Designing a nanobody against RelE

The target was the RelE protein from unclassified Candidatus Peregrinibacteria.

Target sequence: MYKIIILKHAQKEASTLPQKDQKRISVAITSLATDPFRGKQMHGDYKGVWTIRVWPYRIMYRIEKEMVTVIVLRVGHRKDVYR

Starting nanobody, numbered sequentially along the chain: QVQLVESGGGLVQAGGSLRLSCAASGRIFRDNNMGWFRQAQGKEREFVATISVIGSVAYYTNSVKGRFTISRDDATNTVYLQMNSLKPEDTAIYYCAAARLGILGPEPEPEDYAYWGQGTQVTVSS

All structures and binding effects described here were computed, and none was measured.

The starting nanobody served as the initial reference. The first mutant, Gly102Ser, replaced a CDR3 glycine that made a backbone-to-backbone hydrogen bond with target Ile6. It was predicted to make no difference to binding. The serine lost that bond and only grazed target Ile4, so the contacts did not explain the tolerance. The reference was unchanged.

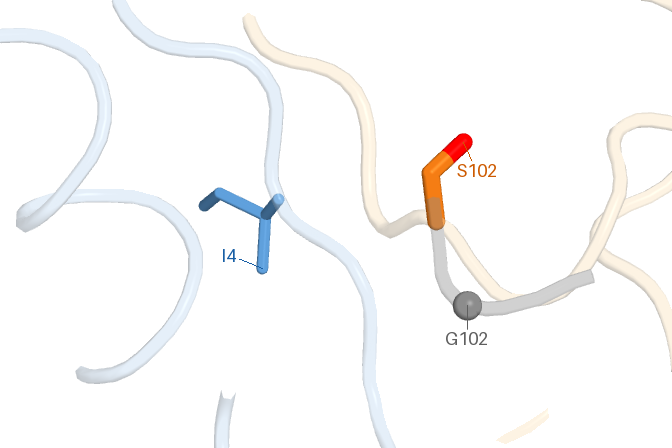
Gly102Ser near target Ile4, with the old side chain gray, the new one orange and target residues blue. Here and below, any dashes link polar atoms that lie close in one sampled model; the text follows the consensus of the predictions, so the two can differ.

In CDR2, Gly55 hydrogen-bonded through its backbone to target Gln22. Binding was evaluated for Gly55Ser, which was predicted to hurt it. The mutant could not be placed reliably on the target and was dropped. Glycine allows close approaches and unusual backbone angles, and either may have mattered here.

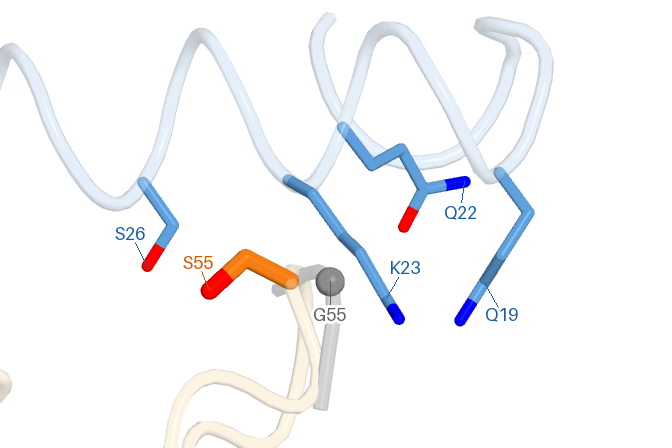
Gly55Ser, overlaid on the reference pose, with target Gln19, Gln22, Lys23 and Ser26.

Val57Glu and Gly102Val changed a CDR2 valine lying against target Lys23 and Val27, and the glycine bonded to target Ile6. For this pair, predicted binding was lower. No dependable complex emerged, and neither mutation was kept. A charge on a nonpolar contact or branching beside the target's strand could have been responsible.

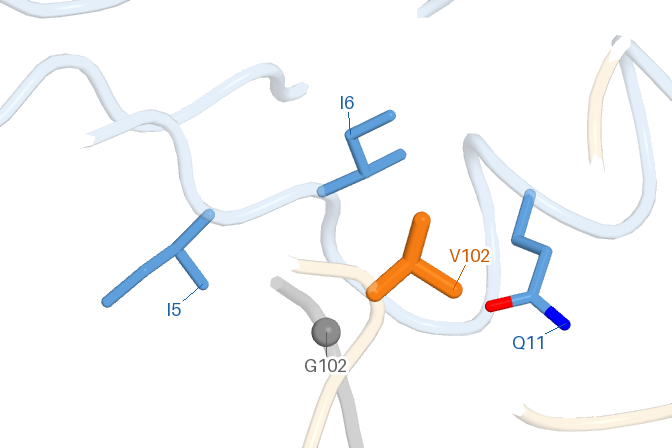
Gly102Val with target Ile5, Ile6 and Gln11.

Gly55Glu returned to the glycine bonded to target Gln22. Its predicted effect was weaker binding. The binding mode was uncertain, and the mutant was discarded. Although target Lys23 offered an opposite charge nearby, there may have been no room for a side chain.

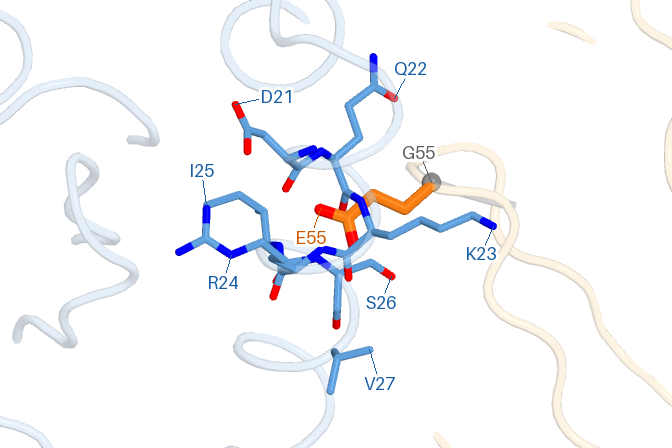
Gly55Glu, overlaid on the reference pose, beside target residues Asp21 to Val27.

Val53His altered a CDR2 residue that brushed target Gln11 and Gln22, while Gly102Phe replaced the backbone partner of target Ile6. Set against the reference, this mutant was a weaker predicted binder. It had no trustworthy placement and was set aside. Either new ring might have crowded the interface.

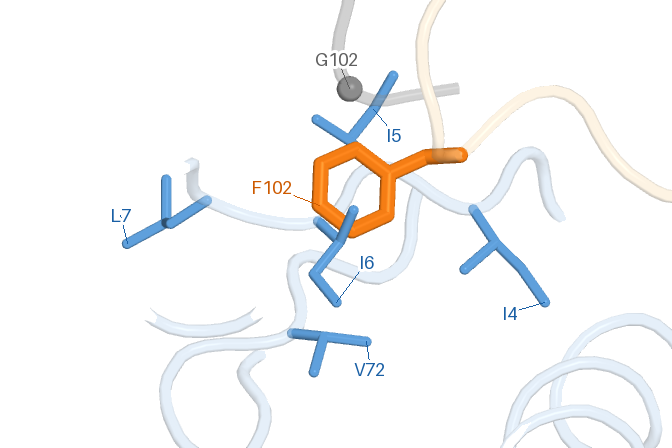
Gly102Phe, overlaid on the reference pose, with target Ile4 to Leu7 and Val72.

Ser56Ala in CDR2 and Leu101Glu in CDR3 changed residues in faint contact with target Gln19 and Lys8, respectively. Together they were predicted to leave the nanobody better able to bind. Ala56 lightly touched target Gln19 and Lys23, while Glu101 formed a salt bridge with target Lys8. That charge pairing was a plausible cause, although the mutations were not separated. This mutant became the reference.

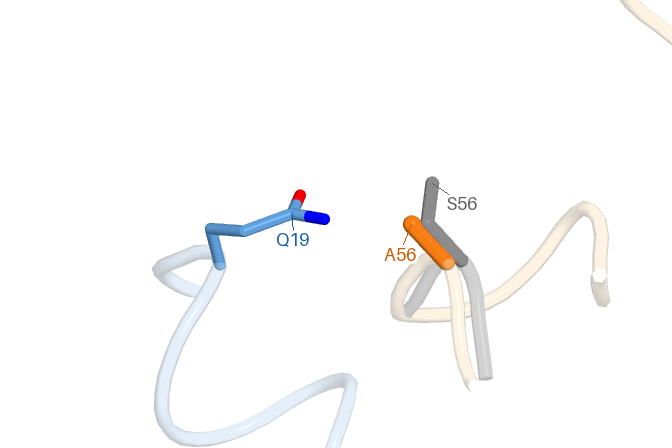
Ser56Ala beside target Gln19.

Ile54Ser and Asp112Thr came next. In CDR2, Ile54 rested against target Gln11, Ala14, Gln22 and Ser26, with a backbone hydrogen bond to the last; in CDR3, Asp112 formed a salt bridge with target Lys3. The pair was expected to impair binding severely. No reliable complex was obtained, perhaps because hydrophobic bulk and a charge pair were removed together. Both were rejected.

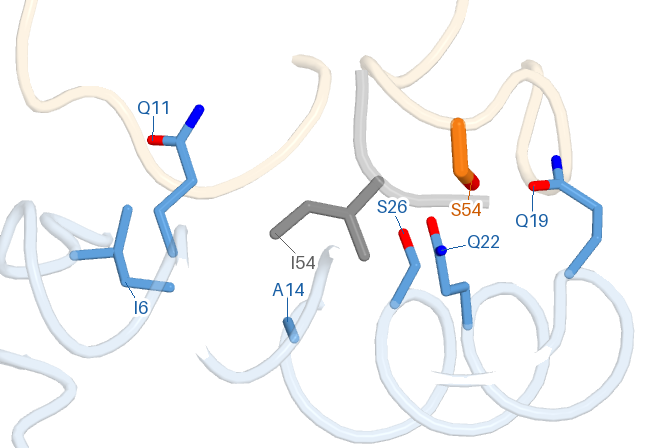
Ile54Ser, overlaid on the reference pose, with target Ile6, Gln11, Ala14, Gln19, Gln22 and Ser26.

Leu104 in CDR3 made a backbone-to-backbone hydrogen bond with target Ile4 and nestled against target Ile4, Ile6 and Ile29. Binding was evaluated for Leu104Tyr, which was predicted to help greatly. Tyrosine kept the backbone bond and the packing with Ile6 and Ile29, and added a hydrogen bond to target Ser26. Elsewhere, Gly55 gained a backbone bond to target Lys23, and Pro106 reached target Ala33. A ring with a hydroxyl apparently suited this hydrophobic patch with a polar edge. The mutant became the reference.

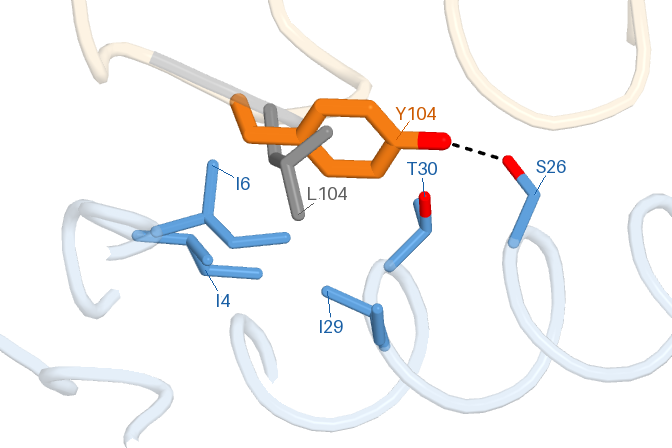
Leu104Tyr among target Ile4, Ile6, Ser26, Ile29 and Thr30.

Ser52Thr changed a CDR2 residue hydrogen-bonded to target Ser26, and Ile103Met a CDR3 residue that skimmed target Ile4 and Ile5. For this mutant, computed binding was higher. Thr52 preserved the bond, while Met103 lay against target Lys3 and Ile5. Tyr59 and Tyr104 also picked up packing with target Thr30, Tyr59 with a hydrogen bond. The flexible methionine may have fitted the strand better, but the threonine could share the credit. Both entered the reference.

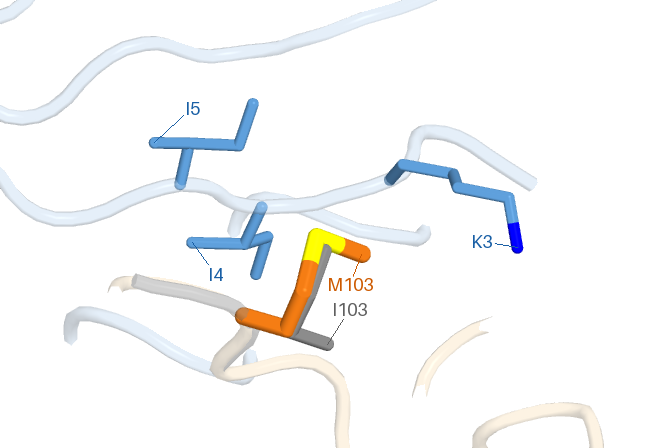
Ile103Met with target Lys3, Ile4 and Ile5.

Gly55Asn replaced a glycine whose backbone now bonded to target Gln19, Gln22 and Lys23. The predicted effect was much weaker binding. The mutant found no convincing position and was dropped. Asparagine often adopts glycine-like backbone angles, so lack of space seemed the likelier explanation.

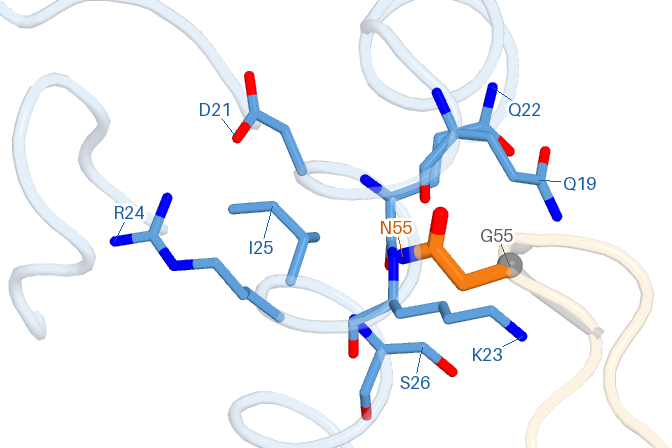
Gly55Asn, overlaid on the reference pose, with target Gln19 and Asp21 to Ser26.

Thr52Asn exchanged the hydrogen-bonding partner of target Ser26. Compared with the reference, it was a far weaker predicted binder. The bond survived and Glu107 gained contact with target Met1, but Val57, Met103 and Tyr104 lost their packing with target Val27, Lys3 and Thr30, respectively. The longer side chain may have kept its bond by shifting the loops. Threonine was retained.

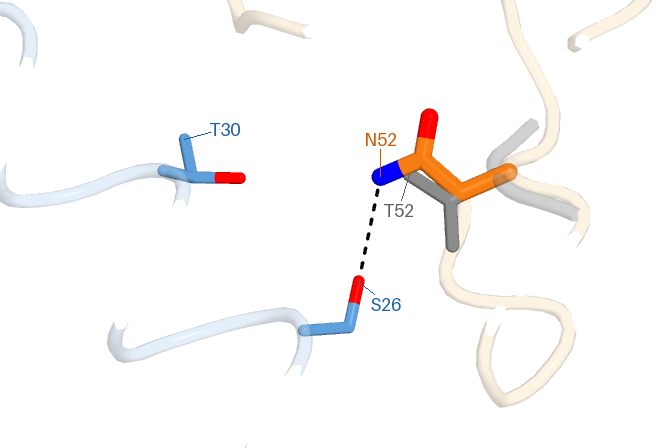
Thr52Asn with target Ser26 and Thr30.

Gly55Trp and Val57Thr altered the glycine bonded to target Gln19, Gln22 and Lys23, and the valine lying on target Lys23 and Val27. They were expected to leave the nanobody far less able to bind. The complex could not be modelled with confidence, and neither was kept. Tryptophan's bulk fitted the earlier pattern at position 55, though threonine's added polarity may have contributed.

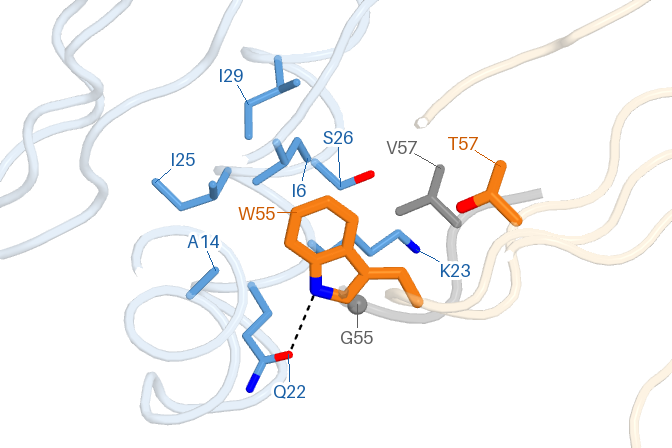
Gly55Trp and Val57Thr with target Ile6, Ala14, Gln22, Lys23, Ile25, Ser26 and Ile29.

Thr52Asp and Ile54Thr changed two residues bonded to target Ser26, the isoleucine also covering target Gln11, Ala14 and Gln22. The pair greatly impaired modelled binding. With no credible complex to inspect, a poorly accommodated charge and reduced hydrophobic contact were both possible causes. The reference stood.

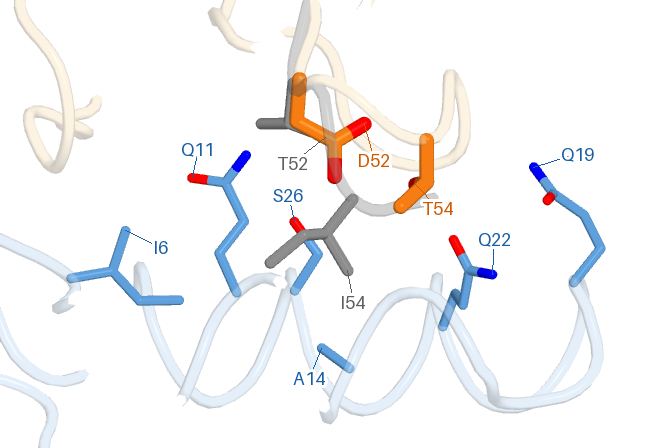
Thr52Asp and Ile54Thr, overlaid on the reference pose, with target Ile6, Gln11, Ala14, Gln19, Gln22 and Ser26.

Ile54His replaced that same isoleucine, while Tyr104Leu replaced the tyrosine spanning target Ile4, Ile6, Ser26, Ile29 and Thr30. Binding was evaluated for the pair, which was predicted to hurt it badly. The placement was unreliable, and the mutant was discarded. Restoring leucine presumably surrendered the earlier gain, and histidine may have fitted poorly as well.

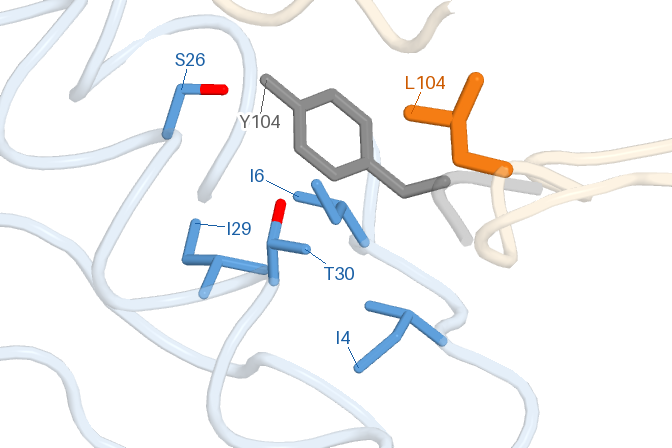
Tyr104Leu among target Ile4, Ile6, Ser26, Ile29 and Thr30.

Gly102Ile and Pro106His changed the glycine bonded to target Ile6 and a CDR3 proline resting on target Thr30 and Ala33. For this mutant, expected binding was much lower. It gave no well-defined complex and was rejected. Crowding at the strand or loss of proline's rigidity could have disturbed the loop.

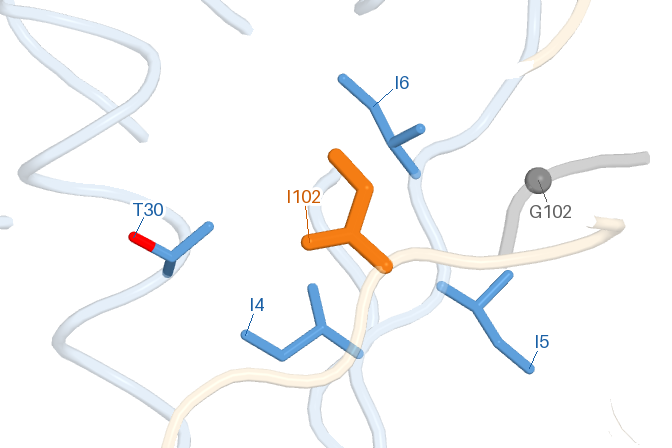
Gly102Ile, overlaid on the reference pose, with target Ile4, Ile5, Ile6 and Thr30.

Thr52Ile put a nonpolar side chain in place of the threonine bonded to target Ser26. The computed effect was weaker binding. Isoleucine only grazed Ser26, and Val57, Met103 and Tyr104 lost packing with target Val27, Lys3 and Ile6, respectively. Taken with the asparagine result, this suggested that size mattered here as well as hydrogen bonding. The reference was kept.

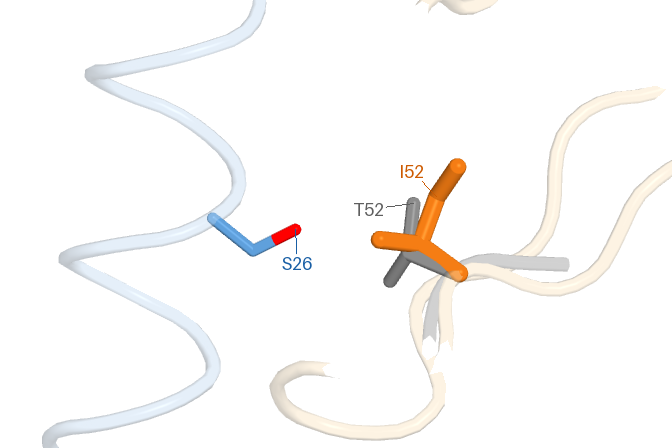
Thr52Ile beside target Ser26.

The best design overall carried Ser52Thr, Ser56Ala, Leu101Glu, Ile103Met and Leu104Tyr. It had a confidently modelled interface and was predicted to bind far better than the starting nanobody.

Final sequence: QVQLVESGGGLVQAGGSLRLSCAASGRIFRDNNMGWFRQAQGKEREFVATITVIGAVAYYTNSVKGRFTISRDDATNTVYLQMNSLKPEDTAIYYCAAAREGMYGPEPEPEDYAYWGQGTQVTVSS

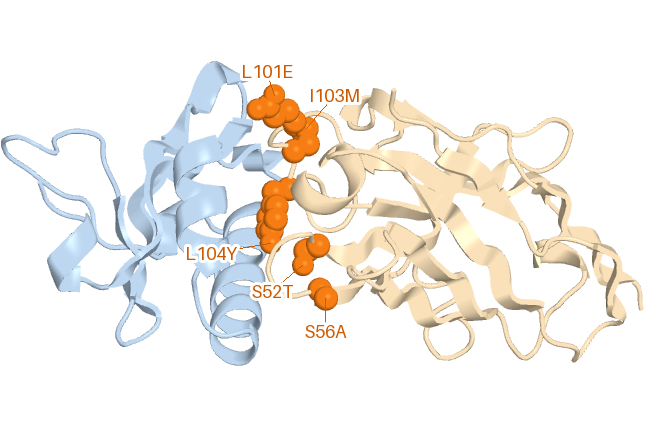
The final complex, with the target pale blue, the nanobody pale orange and the changed side chains as orange spheres.

The predictions favored a binder that gripped the target's Lys3 to Ile6 strand with CDR3 and its neighboring helices mainly with CDR2. The clearest gain came from tyrosine at binder position 104, which combined hydrophobic packing with a hydrogen bond to target Ser26. Glycine was preferred at binder position 55, and a small hydroxyl side chain at 52.

Less certain, because they changed only in pairs, were the binder's hydrophobic Ile54, Val57, Met103 and Pro106, and its acidic Asp112 opposite target Lys3. Glu101 belonged to a favorable pair, but its salt bridge was absent from the final model. Binder position 102 tolerated glycine or serine. The predictions argued against any tested side chain at 55 and against residues larger than threonine at 52, and more tentatively against bulk at 102 and polar replacements at 54 or 57.